# Mutating a nanobody against an Asanoa DUF835 protein

The starting design is a nanobody modelled against several strands and nearby loops of a DUF835 domain-containing protein from Asanoa.

Target sequence: MMSLLVHAYVRGPAGEMLFLDGPAGSDLAGPTTARTGIYGAPCVVALGARMLPMLATQDVYAETAAELDALDADCVLLLDNLGYVSASVGRDPDFLTQRLTNIADAINRARSAGGSVVIW

Starting nanobody: QVQLQESGGGLVQPGGSLRLSCAASGFTFSDNGMYWVRQAPEKGLEWVSTISGDGGSTYYKDSVKGRFTVSRDNAKNTLYLQMNSLKPEDAAQYYCAAFISEDGPFRGYRGQGTQVTVSS

A model of the two together, with the target as the first chain:
């Protein structure tokens, strides 16, 4: 139905989000149920992820370099533990890789533009 | 309660035109930038256009520049997308979106969408 999305953006003069272009399919971060079923799942919290689990209750904004680094570290953490995460949440590892890579790639686009990332 | 309701979709031949509307309520419309996004089968949700709260700045995905025009009427709390020279690749469910922070962190909202179908 609705999907969880990831976008890189810069802010315009009135504070509006100006989304940066990415490849086709690069904005997918999972189904809406991924908020609690993947990113906010107990295994992800137990691994020590900090920003991704916030998706269980809110949208995530990474607007500072420190926040971008923290979100990127969460992506790396889950990718480094992919087998464990895949088994715990019942999702195919290729699916998880694609979605986590989309988030990481959006972070890279944001860094290149001096921008930010939202997951919503 | 934030509400966004799209209308104006339909079936059109290649080269045709459609005008989409988005009725907004539950927030201060003129204070917030507005967004058009679209989702086609087998694709993620793509950003199409952004307009600033006062309507003074407009932004477009490269593939729609010169064909689509975003506008708003702040007296009617309505966002518009004029779509000209429609192509088969423009066929999608179109959503208006807003990011509202009046009662906390920014929260993204999308309406139910309106279907645009382009066929010969």
């Amino acid at each position: 139905m609705m999907s969880l999305l990831v976008h890189a953006y810069v802010r315009g003069p009135a504070g509006e989000m100006l989304f940066l272009d990415g490849p086709a399919g690069s904005d997918l971060a999972g189904p809406t149920t991924a908020r609690t079923g993947i990113y906010g799942a107990p295994c992800v919290v137990a691994l020590g992820a900090r920003m991704l689990p916030m998706l269980a209750t809110q949208d995530v904004y990474a607007e500072t370099a420190a926040e971008l680094d923290a979100l990127d570290a969460d992506c790396v953490l889950l990718l480094d533990n992919l087998g464990y995460v895949s088994a715990s949440v019942g999702r195919d590892p290729d699916f998880l890789t694609q979605r986590l890579t989309n988030i990481a790639d959006a972070i890279n686009r944001a860094r290149s533009a001096g921008g930010s990332v939202v997951i919503w | 309660q934030v509400q966004l309701q799209e209308s104006g979709g339909g079936l059109v031949q290649p080269g045709g035109s459609l005008r989409l509307s988005c009725a907004a309520s539950g927030f201060t419309f003129s204070d917030n930038g507005m967004y058009w996004v679209r989702q086609a089968p087998e694709k993620g949700l793509e950003w199409v256009s952004t307009i600033s709260g006062d309507g003074g700045s407009t932004y477009y995905k490269d593939s729609v520049k010169g064909r689509f025009t975003v506008s708003r009427d702040n007296a009617k709390n309505t966002l518009y997308l004029q779509m000209n020279s429609l192509k088969p690749e423009d066929a999608a469910q179109y959503y208006c979106a807003a990011f509202i922070s009046e009662d906390g962190p920014f929260r993204g909202y999308r309406g139910q969408g309106t279907q645009v179908t382009v066929s010969s």

Numbering runs sequentially along each chain, without an antibody scheme. The binder's F99, in CDR3, rests against target M17, F19 and W120, while binder Y35, in CDR1, hydrogen-bonds to the backbone of M17. From CDR2, T50 meets target E16 and L18, and Y59 also lies against L18. The backbones of binder F106 and G108 hydrogen-bond to target Y61 and D59, respectively. Framework residues L45, W47 and R110 between them cover target L5, F19 and W120.

Every structure and outcome here is computed, with nothing measured in a lab. Each candidate is made from the best design so far, called the parent, and compared with it.

Is there any binding penalty from R107E? None is predicted, and no bonus either. Binder R107, in CDR3, only grazes target D59 and Y61, and the glutamate makes no lasting contact. The charge here seems to matter little, although the nanobody adopts a different pose, which clouds the comparison. The parent stays.

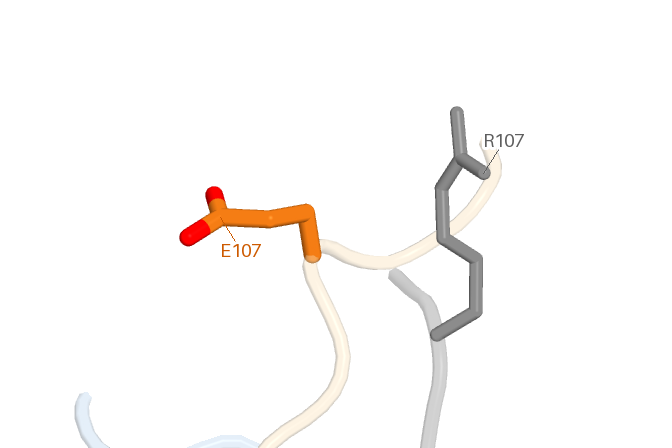
R107E with the old binder laid onto the new pose, the old side chain gray and the new orange; target residues, blue in close-ups, are too distant to appear. In every panel, a dashed line is a polar contact in that particular model; a bond that most other predictions lack is treated as absent in the text.

Is G33A worth making? Not for binding, where no change is expected on this parent. The CDR1 glycine has no steady partner, and alanine adds a methyl group that rests against target E16. That small contact brings no evident benefit, and the mutation is not kept.

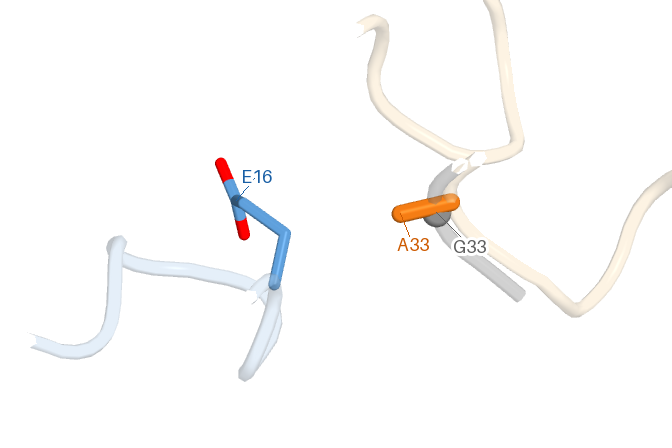
G33A beside target E16.

Does Y109F leave binding intact? Yes, it is predicted to be essentially untouched. Either ring at this CDR3 position just brushes target W120, so the tyrosine's hydroxyl appears dispensable. The parent keeps its tyrosine.

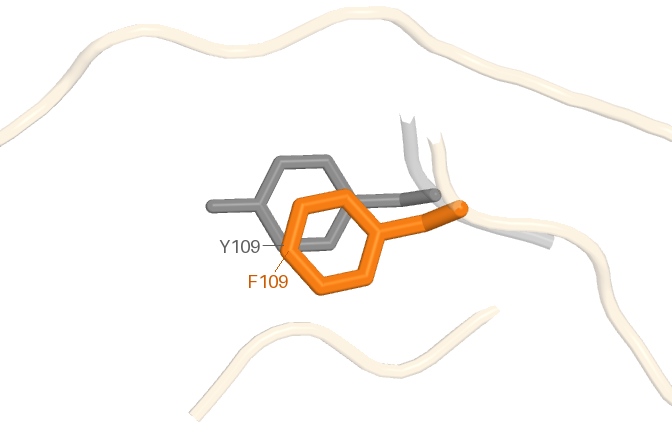
Y109F, with no target residue near enough to draw.

Does Y59N+R107L cost any binding? Yes, a large penalty is predicted. In the parent, Y59 lies against target L18 and R107 is peripheral, but this candidate cannot be placed confidently on the target. Losing the ring beside a leucine is a plausible cause, though neither mutation is tested alone. Both are dropped.

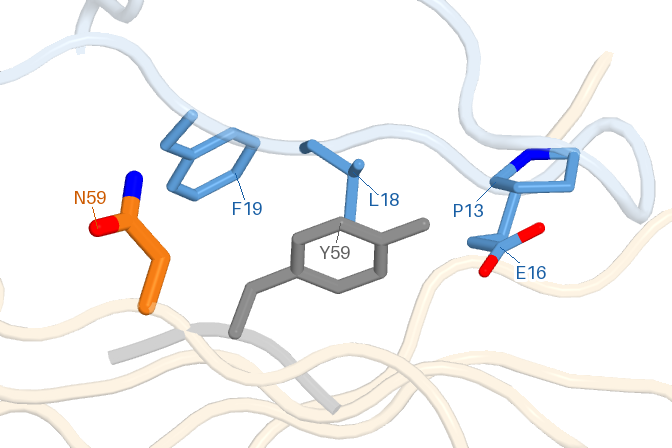
Y59N with target P13, E16, L18 and F19.

Would Y109N be worthwhile? Probably not, as binding is predicted to fall. The binder loses its well-defined pose, which the faint contact between its Y109 and target W120 does not explain. Since phenylalanine is tolerated, an aromatic ring here may support the shape of CDR3. The tyrosine stays.

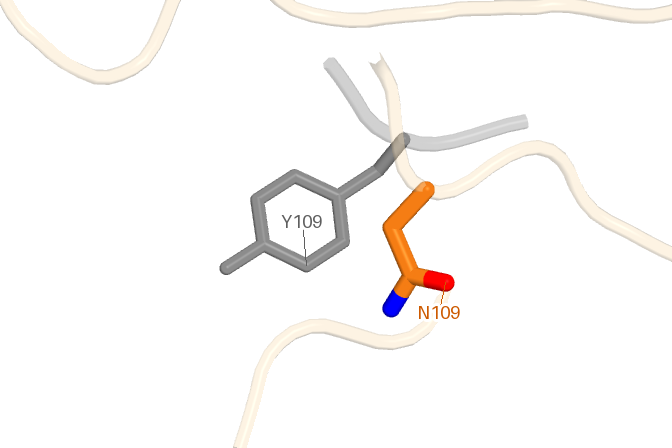
Y109N laid onto the parent's pose, with no target residue in drawing range.

Does binding survive S57D? Yes, and it is predicted to improve. The CDR2 serine scarcely reaches target E16, and aspartate puts a negative charge near that glutamate. Like charges ordinarily repel, so the contacts do not account for the gain. This candidate becomes the parent.

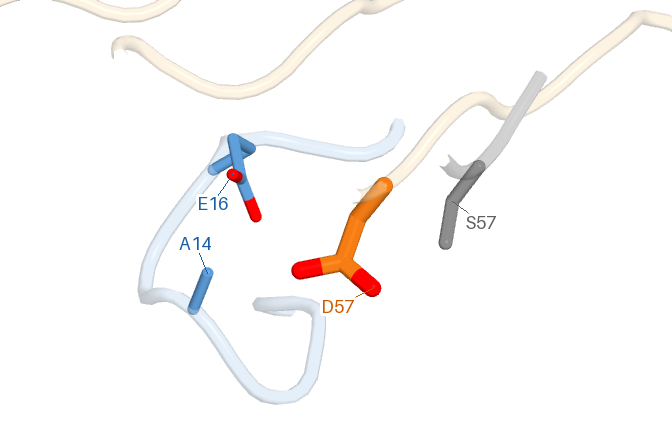
S57D near target A14 and E16.

Is there a binding penalty from Y59W? Yes, one is predicted on this parent. Binder Y59 now sits against target P13 and L18, and with tryptophan no reliable pose emerges. The larger ring could suit such nonpolar partners, but it may be hard to accommodate in this setting. The parent is unchanged.

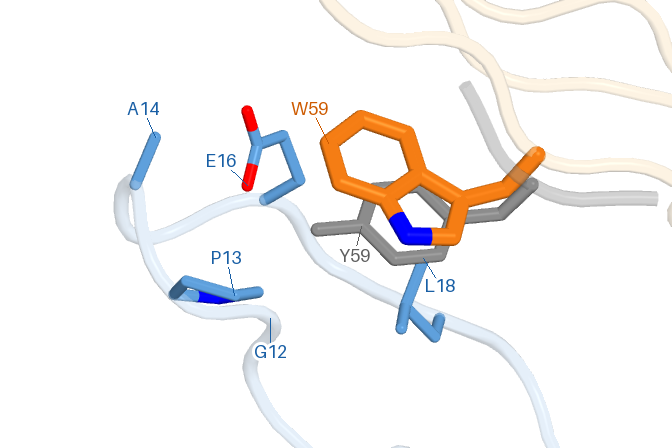
Y59W among target P13, E16 and L18.

Is Y35K+Y109R worth trying? Probably not, since predicted binding falls sharply and the pose becomes uncertain. The pair removes the binder tyrosine that both touches and hydrogen-bonds to target M17, along with the ring near target W120. Flexible, charged side chains may be poor substitutes at either site, but their effects cannot be separated. Neither is kept.

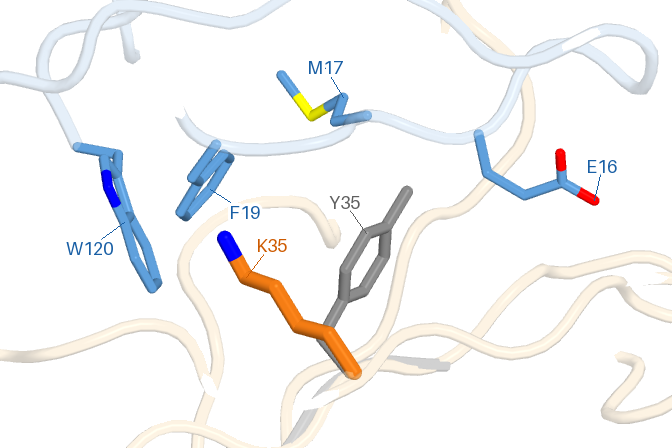
Y35K laid onto the parent's pose, with target E16, M17, F19 and W120.

Does Y35I+T50Y preserve binding? No, it severely impairs modelled binding. Binder Y35 and T50 both hydrogen-bond to the backbone of target M17 in the parent, and T50 also fits against target E16 and L18. Isoleucine has no hydroxyl to offer, and tyrosine may crowd the threonine's space. With no dependable pose, either explanation is an inference. The parent stands.

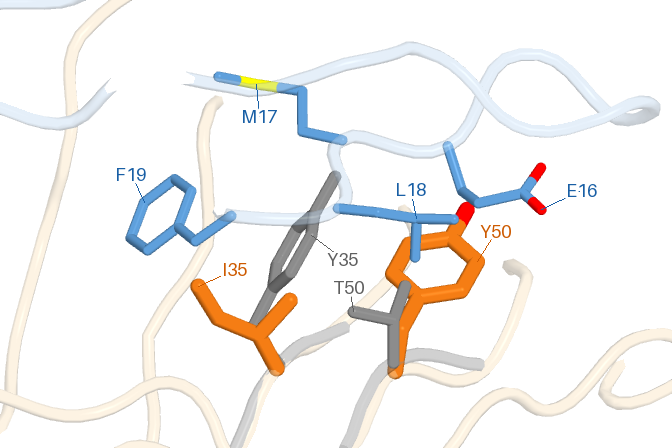
Y35I+T50Y along target E16, M17, L18 and F19.

Does Y59K+P105L carry a penalty? Yes, a heavy one is predicted, and the binder's placement is unresolved. Lysine replaces the ring that covers target P13 and L18. Binder P105 only skims target Q58, but proline may stiffen CDR3, so either mutation could contribute. Both are set aside.

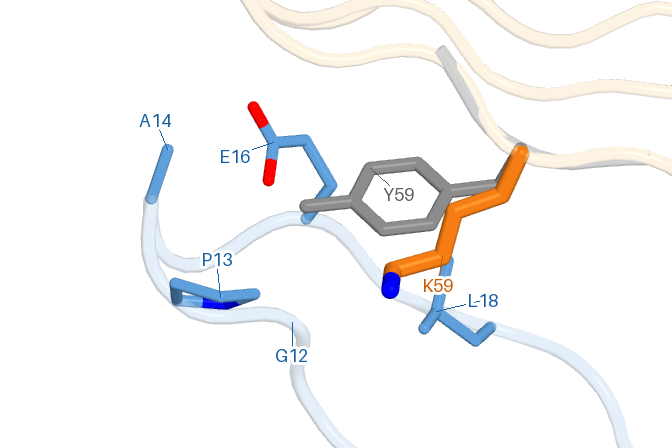
Y59K laid onto the parent's pose, near target P13, E16 and L18.

Is Y59F worth adopting? Probably not, because binding is expected to weaken. Phenylalanine meets target P13 and L18 just as tyrosine does, so the contacts leave the loss unexplained. A ring bearing a polar group may suit this site better. The parent retains Y59.

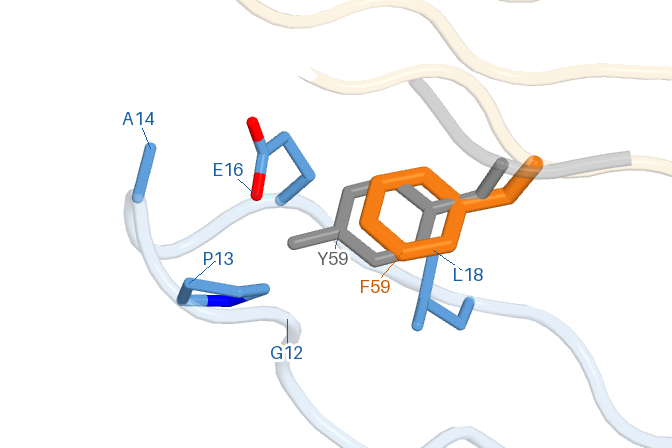
Y59F with target P13, E16 and L18.

Does F99L leave binding intact? No, a large loss is predicted. Binder F99 nestles among target M17, F19, Y61 and W120, and the leucine candidate finds no convincing pose. Leucine is also hydrophobic, but it probably lacks the size and flat face to fill this largely aromatic patch. F99 stays.

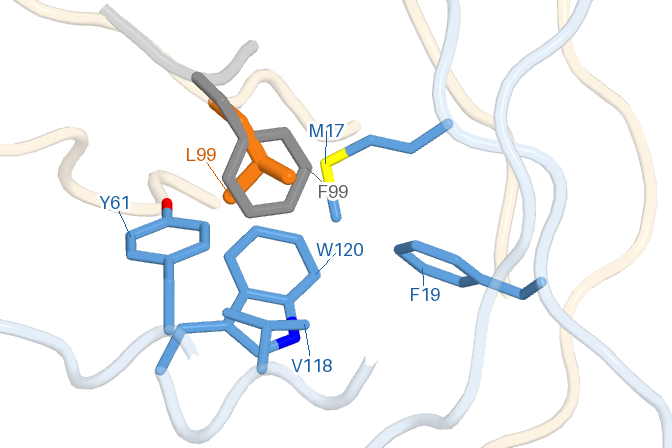
F99L amid target M17, F19, Y61, V118 and W120.

Is any binding lost with F99L+F106G? Yes, a great deal in the prediction, which gives no trustworthy pose. Besides shrinking binder F99, this removes the CDR3 ring lying against target Y61. F99L alone already causes a large loss, so little can be learned about the glycine. The pair is discarded.

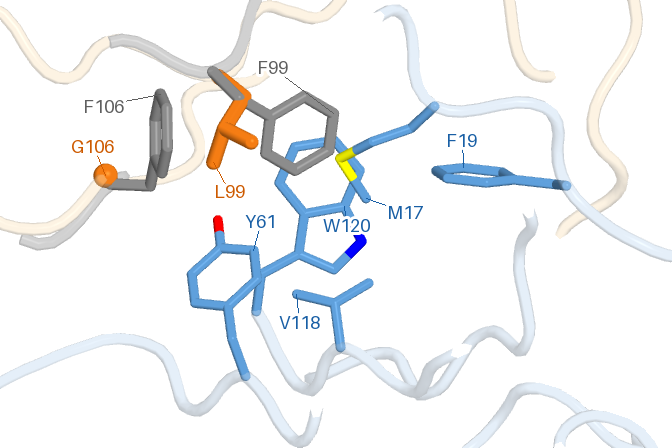
F99L+F106G with target M17, F19, Y61 and W120.

Would F106S+G108R pay off? Probably not, as computed binding drops steeply and the pose is in doubt. In the parent, these CDR3 positions make backbone hydrogen bonds to target Y61 and D59. Serine gives up the ring against Y61, while arginine may not fit where glycine approaches the target. Either could be responsible, and neither is carried forward.

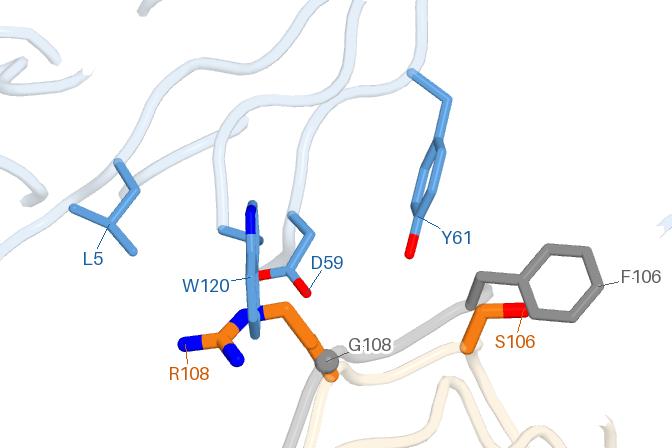
F106S+G108R laid onto the parent's pose, with target L5, D59, Y61 and W120.

Does binding hold up under F106R? Yes, and it is predicted to improve greatly. Arginine still lies against target Y61 and adds a salt bridge to target E63. That pairing apparently outweighs both the lost backbone hydrogen bond to Y61 and the nearby positive charge of target R11. The new parent carries S57D+F106R.

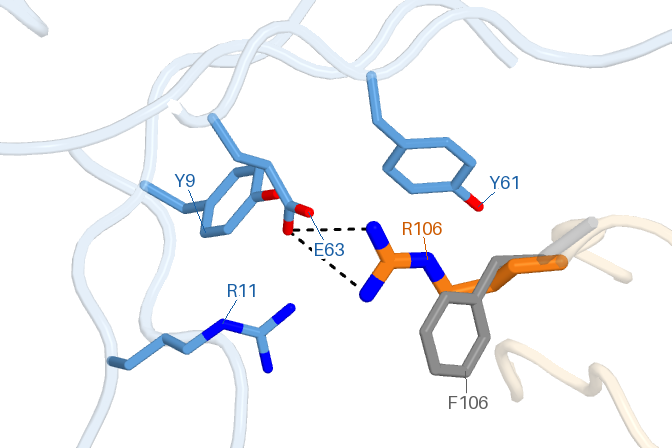
F106R with target Y9, R11, Y61 and E63.

Is there any penalty from G33A+Y59W? None, and a large bonus in binding is predicted. Binder A33 reaches target E16, where glycine had no steady contact, and W59 adds E16 to the tyrosine's partners, target P13 and L18. Elsewhere, binder R106 is no longer close to target R11. On earlier parents G33A alone is neutral and Y59W alone is harmful, so the gain may depend on their pairing, on R106, or on both. This candidate becomes the parent.

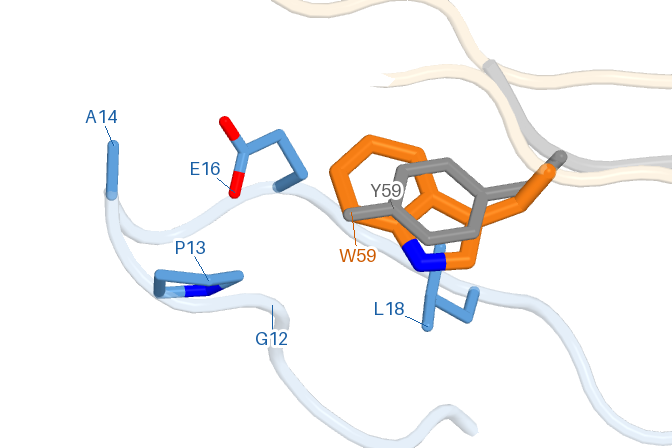
Y59W beside target G12, P13, A14, E16 and L18.

Is F99L worth making on this parent? Probably not, since predicted binding again falls steeply. This time the pose is clear enough to read: leucine keeps target M17 and W120 but loses F19 and Y61. That supports the idea that the phenyl ring is needed to span the patch. The mutation is rejected.

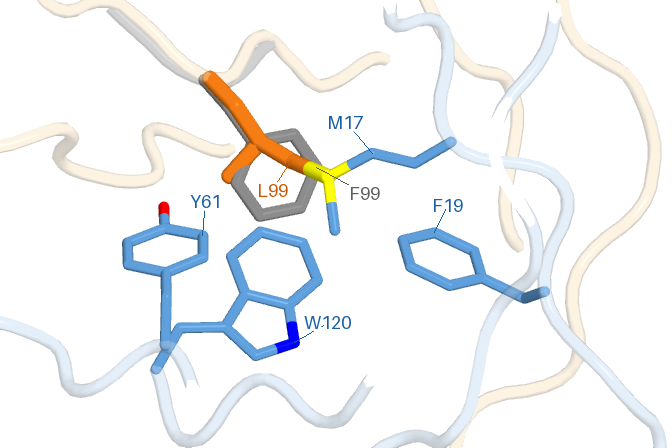
F99L beside target M17, F19, Y61 and W120.

The best design overall is G33A+S57D+Y59W+F106R, with a confidently modelled interface and far better predicted binding than the start.

Final nanobody: QVQLQESGGGLVQPGGSLRLSCAASGFTFSDNAMYWVRQAPEKGLEWVSTISGDGGDTWYKDSVKGRFTVSRDNAKNTLYLQMNSLKPEDAAQYYCAAFISEDGPRRGYRGQGTQVTVSS

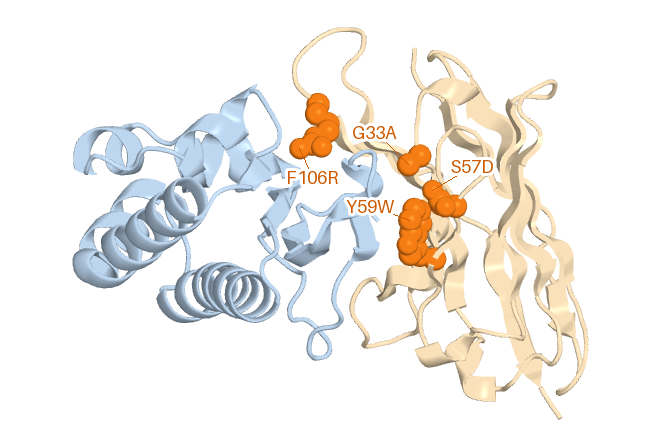
The whole final complex, with the target pale blue, the binder pale orange and side chains that differ from the start as orange spheres.

What does this target want from a binder? The predictions favor phenylalanine at binder position 99, spanning target M17, F19, Y61 and W120, and arginine at 106, lying against target Y61 while pairing with E63. With that arginine present, they favor binder A33 together with W59 around target P13, E16 and L18. Aspartate at binder position 57 also helps, for unclear reasons.

They also favor an aromatic ring at binder position 109 and, less certainly, keeping Y35, T50 and G108 with their hydrogen bonds, since those are changed only in paired mutations. The framework contacts persist but are untested. The changes to avoid in the binder are leucine at 99, asparagine at 109, phenylalanine at 59 and probably any loss of the ring there. A mutation that is neutral or harmful on one parent can still belong to a better combination on another.